# A helical minibinder against a GatB/YqeY domain protein

Target, a GatB/YqeY domain-containing protein from a Candidatus Saccharibacteria bacterium: MIKESIEKDLKAAMLTGDKRLVSILRSIKSAILYKEVAEGKRDTGLDETSIISVLKKEQKSREDAVDLYEKANEVERADEEQYQINVIKKYLPEEVAESRIKQLVDEAINTLDIGTPNSKDLGAIIGYVKKAEPNAEGSIIARVVNIIINS

Starting binder, 87 residues: SINDIINEILRQIAKTLVDILEKYDFGGKENYKVLKVLLKTLLESHNRGALDEDLAVAAFGFYNEHKDGFTDEEREELESIMEEVVA

Predicted structure:
Amino acid sequence: MIKESIEKDLKAAMLTGDKRLVSILRSIKSAILYKEVAEGKRDTGLDETSIISVLKKEQKSREDAVDLYEKANEVERADEEQYQINVIKKYLPEEVAESRIKQLVDEAINTLDIGTPNSKDLGAIIGYVKKAEPNAEGSIIARVVNIIINS
Amino acid sequence: SINDIINEILRQIAKTLVDILEKYDFGGKENYKVLKVLLKTLLESHNRGALDEDLAVAAFGFYNEHKDGFTDEEREELESIMEEVVA
């Protein structure tokens, strides 16, 4: 369970005096609690899907911050955000392998009778792949399709 | 409330002990004595539901930085208290 893993890691980080890790783990624990209160689920807790959604939102927020800090040449602040992103990703499911996504794109082309794919087919192919692998990133699917189009 | 007053007194004692340990290097024997009082104070705050986690992290950081100066028996004792603080 993700919430239990975060709690365990927070206690271990406290015991070792790792202030940097304590800070990010407390932050994501607070984000989960905030969402639990907002949805009236403080007593029952969020389900795993909802916790993953909270963590992905926290990851996205920090990715946006990295982009801003890099543009402002705030290297140390960008590095701290990247560190926190890396911690959050530990609790998220693994990304779907690109080879698996390529397989599903090929299946989509055949199943949907597309023939030679083009940019108009992208939405249908993404929909097919996401139905089979909900965790597949749309940007990765689009990249795989573009590789096929240009091959 | 009286509970709020007691909790704040315990927090102030712990903060004072952290400040003392951070300012002075007494050597292993005296560091052990002060750190033990600090950890027991933090444990009392934890048991009362009012642990200041920043002070706990500071105390644990001091332990880890200086633990080579403690005996094996002292390390075992201090680590046992630390585990209770975060239980």

## The site

The site was a largely helical surface, with the target's greasy M14, L15 and V22 lying among its basic K11, K19 and R26. From binder helix 3, E53 and D54 formed salt bridges with R26, V57 and F60 covered M14 and its neighbours, and N64 hydrogen-bonded to the backbone of L15 and T16. From helix 4, M82 and V86 rested against L15.

All structures and effects on binding here are computed estimates, untested by experiment. Each design was made from the current lead, initially the starting binder, and compared with it.

## Helices 3 and 4 over the target's M14

Under V86G+A87S, interaction with the target was predicted to be strongly disfavoured. The binder's V86 had nestled against the target's K11, M14 and L15, while A87 only grazed K11. The variant could not be placed reliably. Glycine removes the nonpolar side chain and destabilises helices, making V86G the likelier cause, though it was not tried alone.

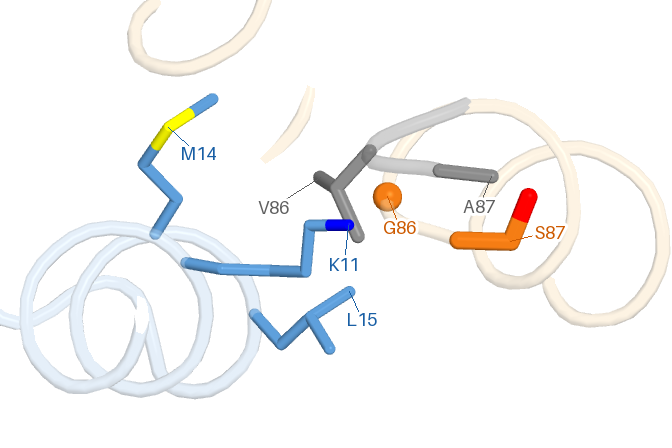
V86G+A87S near the target's K11, M14 and L15, with old side chains gray, new ones orange and target residues blue. Throughout, dashed lines are the polar contacts of just the one model drawn; the text goes by what most predictions agree on, which may be fewer bonds.

I'd call E53K+V57N a heavy loser for predicted binding. The binder's E53 had paired with the target's R26, and V57 had lain against M14, G17, K19 and V22. No dependable complex emerged. Lysine would face a like charge and asparagine would put a polar amide on a greasy patch, so either could have been responsible.

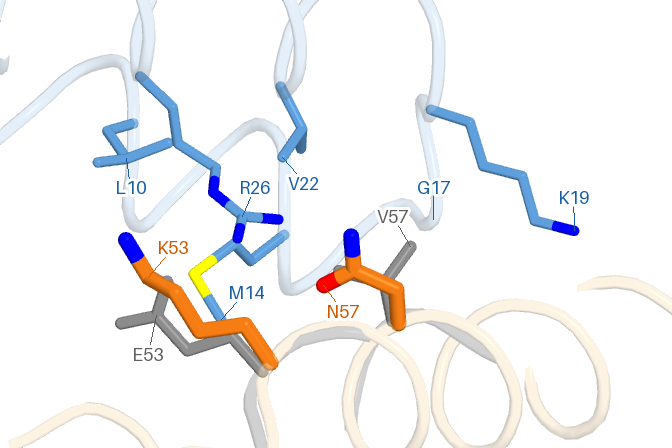
E53K+V57N laid onto the earlier design's pose, near the target's M14, K19, V22 and R26.

E53I+F60W probably impaired binding severely, going by the model, which found no convincing fit. Isoleucine could not keep the salt bridge from the binder's E53 to R26, and tryptophan may have been too large for the place F60 occupied on the target's M14 and L15.

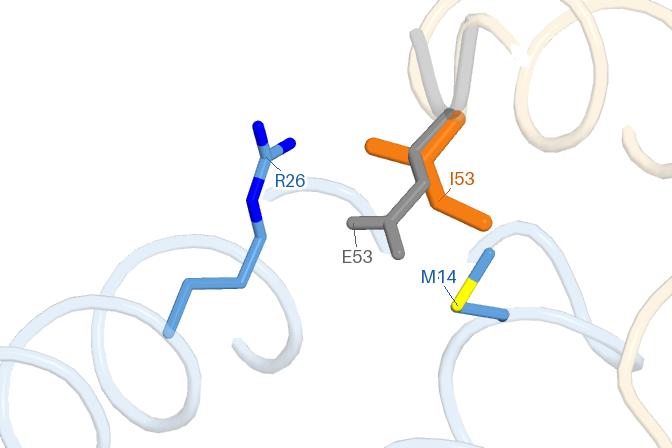
E53I laid onto the earlier design's pose, beside the target's M14 and R26.

With V57W+F60W, the computed interaction was strongly disfavoured. Both binder residues had sat on the target's M14, about a helical turn apart, and the variant's position was uncertain. Two indole rings so close together may have held the helix off the surface.

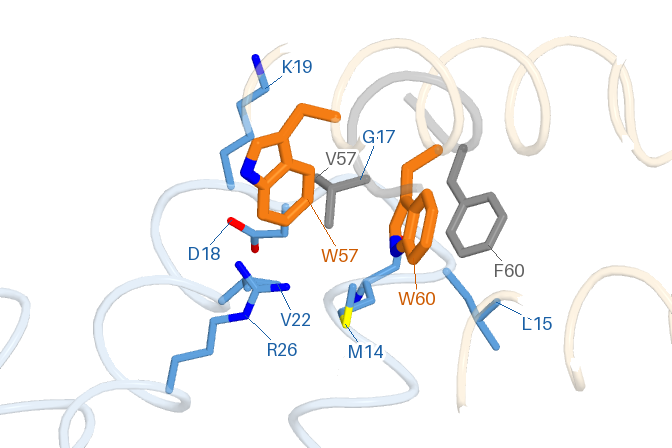
V57W+F60W near the target's M14, L15, K19 and V22.

## Around the target's L15 and K19

V57L+N64F was a winner for predicted binding and became the current lead. The binder's L57 kept M14 and V22, and touched R26 instead of G17 and K19. F64 gave up the asparagine's backbone hydrogen bonds to lie across the target's L15, T16 and G17, a helix end that offers a ring a surface to cover. Elsewhere, E83 replaced M82 against L15, and E53 left M14. Added nonpolar contact plausibly outweighed the lost hydrogen bonds.

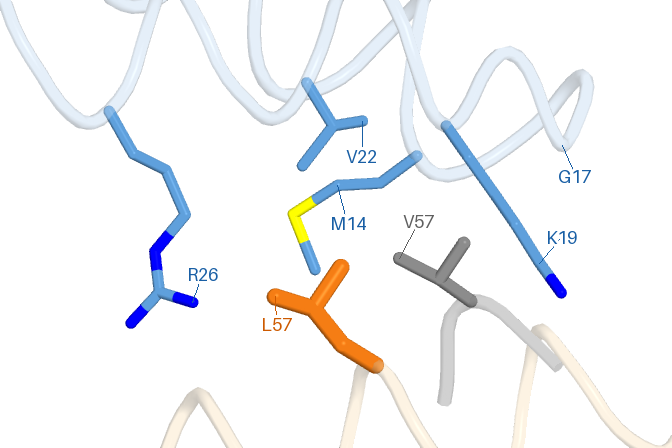
V57L among the target's M14, G17, K19, V22 and R26.

M82L+E83K probably weakened binding a great deal, the model suggested. The binder's E83 had leaned on the target's L15, which M82 by then only brushed, and the variant had no trustworthy placement. Such modest contacts did not explain so large a loss.

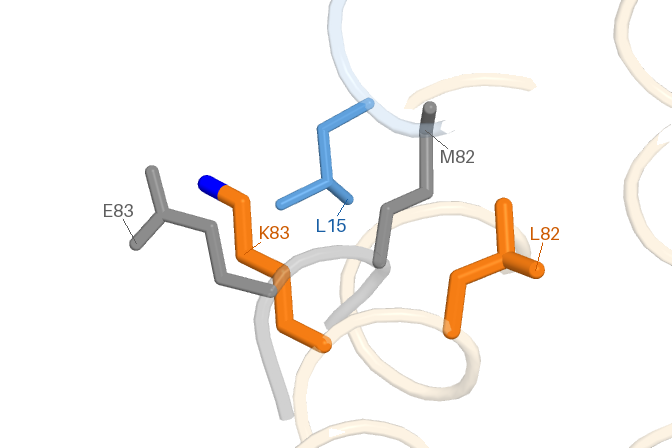
M82L+E83K beside the target's L15.

Under L57V+G61Q, the predicted interaction was favoured, and both changes were carried forward. The restored valine touched the same target residues as leucine had: M14, V22 and R26. The binder's G61 had made no lasting contact, whereas Q61 lay along K19. Glutamine also suits a helix better than glycine, so it was the likelier contributor. Of the starting design's replacements, F64 and Q61 now remained.

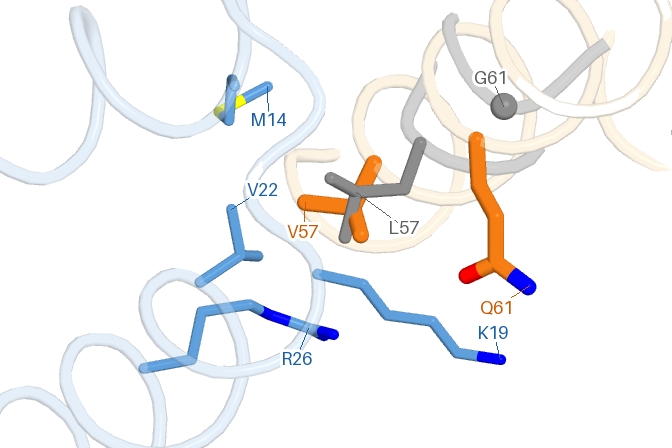
L57V+G61Q near the target's M14, K19, V22 and R26.

I'd rate D54R+F64H a major loser for modelled binding. The binder's D54 had paired with the target's R26, and F64 had covered L15, T16 and G17. The variant found no secure position. Arginine could have repelled R26, while histidine offered a smaller, more polar ring.

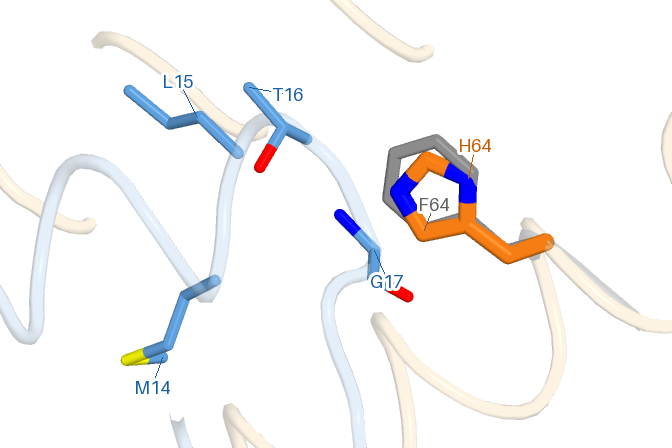
F64H laid onto the earlier design's pose, by the target's M14, L15, T16 and G17.

F64L+A87V was expected to impair binding badly, and gave no credible complex. The binder's A87 had scarcely reached K11, so suspicion fell on position 64. Leucine is greasy but lacks the flat face that phenylalanine had spread over the target's L15, T16 and G17, suggesting that shape mattered too.

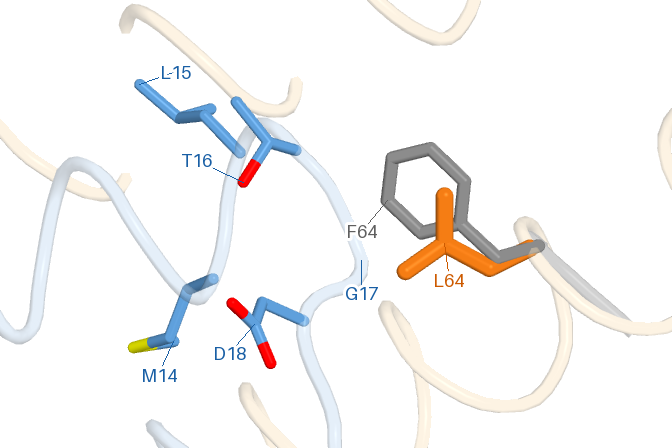
F64L laid onto the earlier design's pose, by the target's L15, T16 and G17.

## The margin at the target's R26 and K29

With E53Y+V57R, interaction was predicted to be heavily disfavoured. In the current lead, the binder's E53 paired with the target's K29, despite the nearby like charge of E7, and V57 sat on M14, V22 and R26. The variant could not be positioned with confidence. Tyrosine removed the acid and arginine brought a long cation toward R26, both plausibly poor matches for this basic margin.

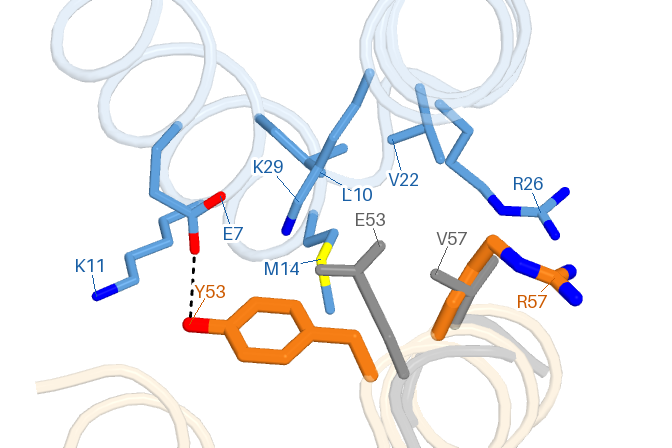
E53Y+V57R near the target's E7, M14, V22, R26 and K29.

I'd call D54G+E83K a winner for computed binding, and it became the current lead. The binder's G54 lost the salt bridge and only skimmed the target's R26, but E53 now paired with both R26 and K29, which may have compensated. K83 rested on L15 as glutamate had, presumably through its aliphatic stem. The contacts did not show which change helped. The result did cast suspicion on M82L in the earlier M82L+E83K design, although the backgrounds differed.

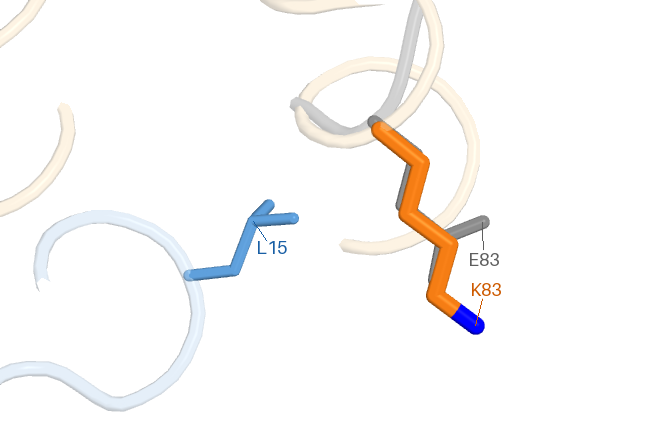
E83K beside the target's L15.

E53S+A56L probably impaired binding greatly, according to the model. The binder's S53 hydrogen-bonded to the target's R26, but the salt bridges to R26 and K29 were gone. L56 pressed on M14, which alanine had hardly reached, while V86 lost its contact with M14. A neutral hydroxyl seemed a poor substitute for the carboxylate, and leucine may have displaced a useful contact.

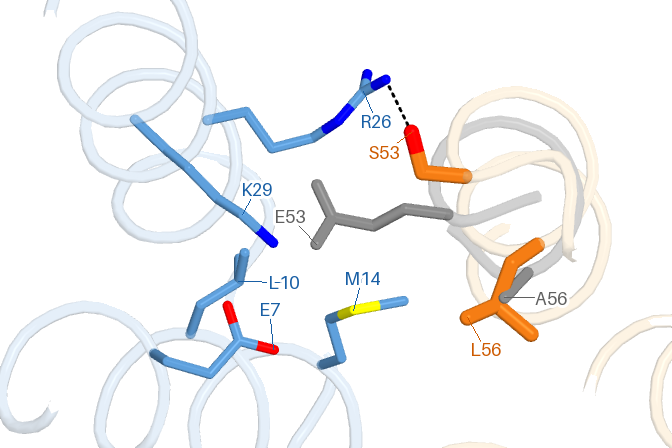
E53S+A56L near the target's E7, M14, R26 and K29.

Under E53V+E65K, the modelled interaction was strongly disfavoured. The binder's E53 had bridged the target's R26 and K29, and E65 had paired with K19. Neither replacement kept a stable contact. Losing salt bridges at both ends of the patch, while making the binder more positive, probably suited this basic surface poorly.

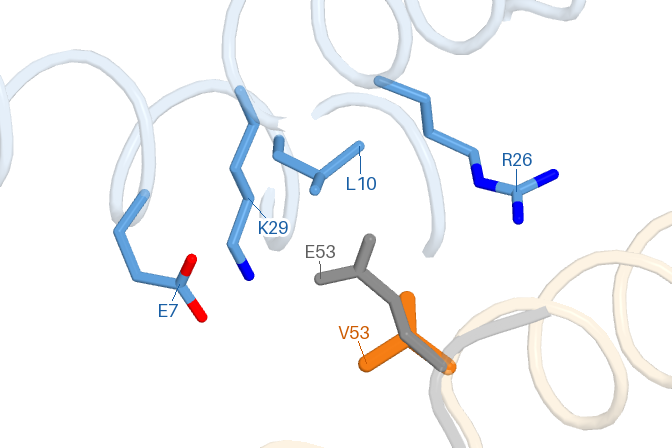
E53V near the target's E7, R26 and K29.

## The rim and the outlying helices

V18I+Q61D came out neutral for predicted binding and was not kept. Position 18, in binder helix 1, made no sustained target contact with either residue. D61 lay against the target's K19 as glutamine had, without a salt bridge, so an acid here offered no evident advantage.

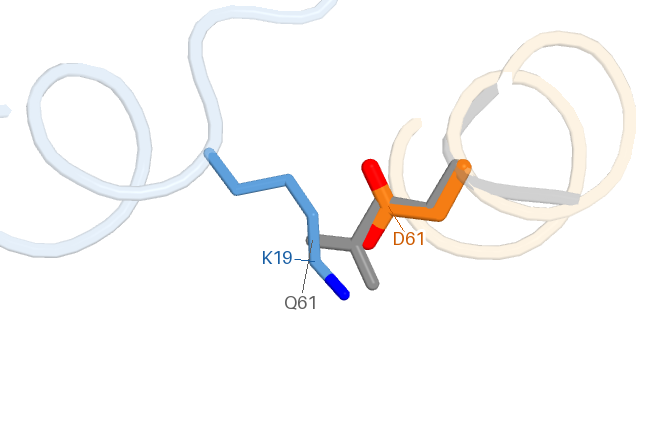
Q61D beside the target's K19.

N3D+K23R probably made no difference to binding in the model, and the current lead stood. Both positions were in binder helix 1 and stayed out of regular contact with the target before and after.

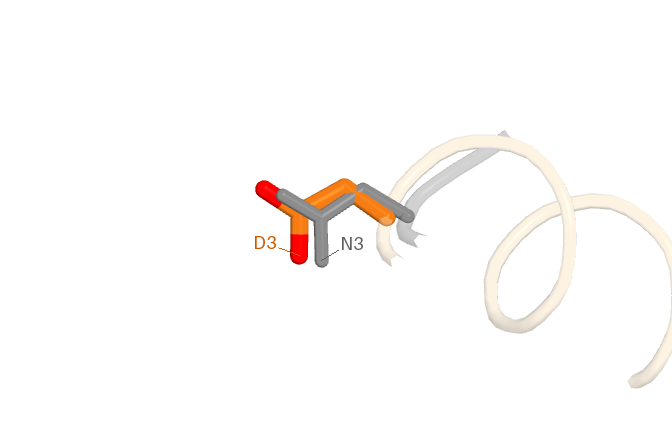
N3D, with no target residue close enough to be drawn.

With A56H+K83R, interaction was computed to be strongly disfavoured. The binder's A56 had only just reached the target's M14, and K83 had lain on L15. No reliable arrangement was found. Histidine may have crowded the space beside M14, though a cost from arginine's broader head could not be excluded.

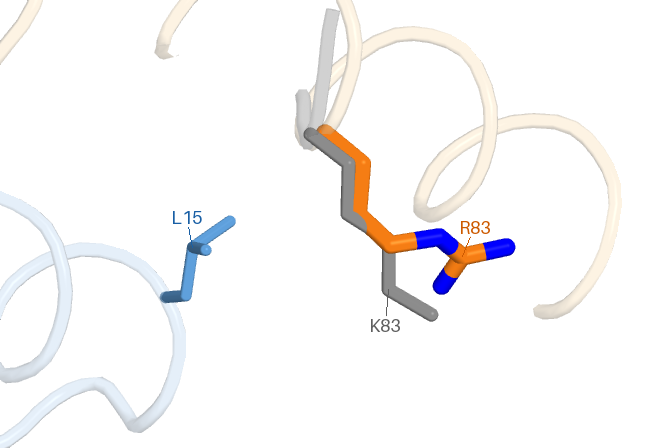
K83R beside the target's L15.

I'd count F60I+M82I a big loser for predicted binding, with the variant's placement left in doubt. The binder's F60 had covered the target's M14, while M82 was at the fringe of L15. Isoleucine is β-branched, and may have lacked the ring's reach at 60 or disturbed the binder's own packing at 82.

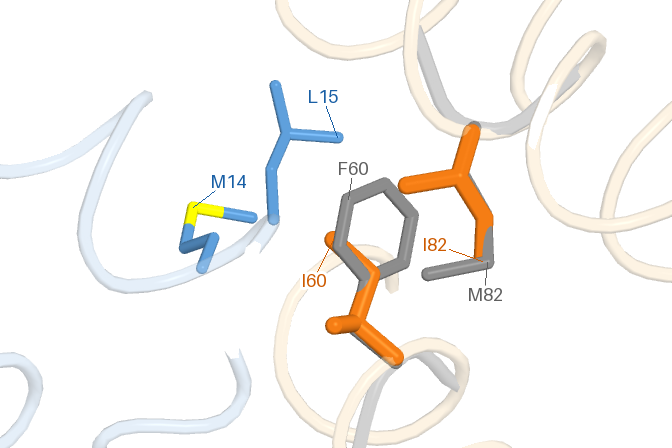
F60I+M82I laid onto the earlier design's pose, near the target's M14 and L15.

E65D+A87R was predicted to make little difference to binding and was not adopted. The binder's shorter D65 lost the salt bridge with the target's K19, and R87 grazed K11 just as alanine had. That salt bridge therefore looked dispensable. This pointed toward E53V in the earlier E53V+E65K design, though reversing the charge at 65 could have carried its own cost.

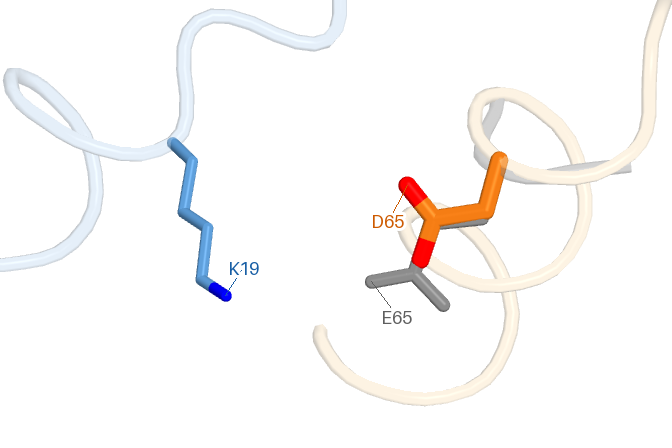
E65D near the target's K19.

Under K33R+A56L, the predicted interaction was disfavoured. Position 33, in binder helix 2, had no steady contact either way. L56 again pressed on the target's M14 and V86 again lost it, although F60 gained L15. The repeated shift suggested that extra bulk at 56 unsettled the fit. The loss was smaller than with E53S+A56L, consistent with an additional cost from removing E53.

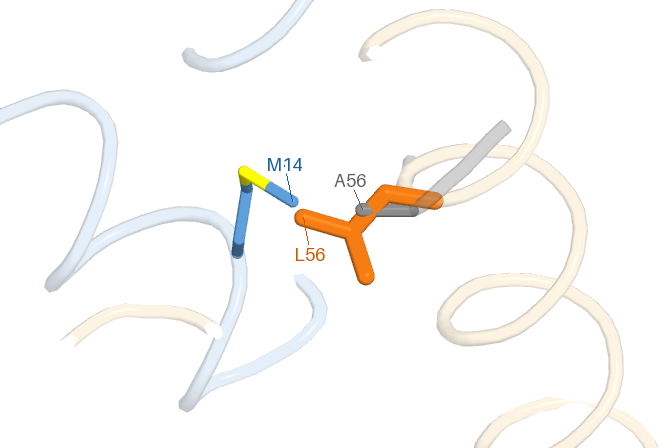
A56L beside the target's M14.

## The resulting design

The best design came from the D54G+E83K step and differed from the start by D54G+G61Q+N64F+E83K. Its predicted binding was far better than the starting binder's, and its interface was modelled with confidence.

Final sequence: SINDIINEILRQIAKTLVDILEKYDFGGKENYKVLKVLLKTLLESHNRGALDEGLAVAAFQFYFEHKDGFTDEEREELESIMKEVVA

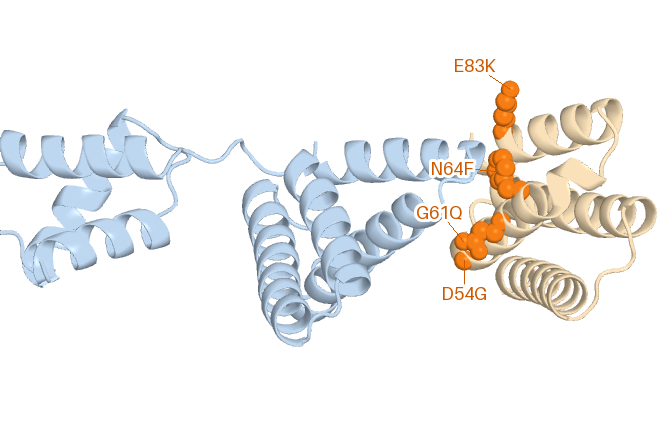
The whole final complex, with the target pale blue, the binder pale orange and side chains that differ from the start as orange spheres.

## What the target wants

Changes came in pairs, so preferences at single positions remain inferences. The predictions favoured a close nonpolar fit over the target's M14, L15 and V22, built from a moderate aliphatic side chain at binder position 57 (valine or leucine), phenylalanine at 60, and valine at 86, which also made a backbone hydrogen bond to K11. They favoured another phenylalanine at 64, across L15, T16 and G17.

At the basic margin, they favoured glutamate at 53, paired with the target's R26 and K29. Every design that replaced it fared far worse, whereas the salt bridges from 54 and 65 could be given up. Glutamine or aspartate served at 61 against K19, and lysine suited 83 against L15.

The predictions argued against enlarging the binder's A56, putting polar, charged or very large residues at 57, replacing either phenylalanine, or trimming V86 to glycine. Designs that replaced M82 or put arginine at 54 or 83 also fared poorly, though their partner changes may have been responsible.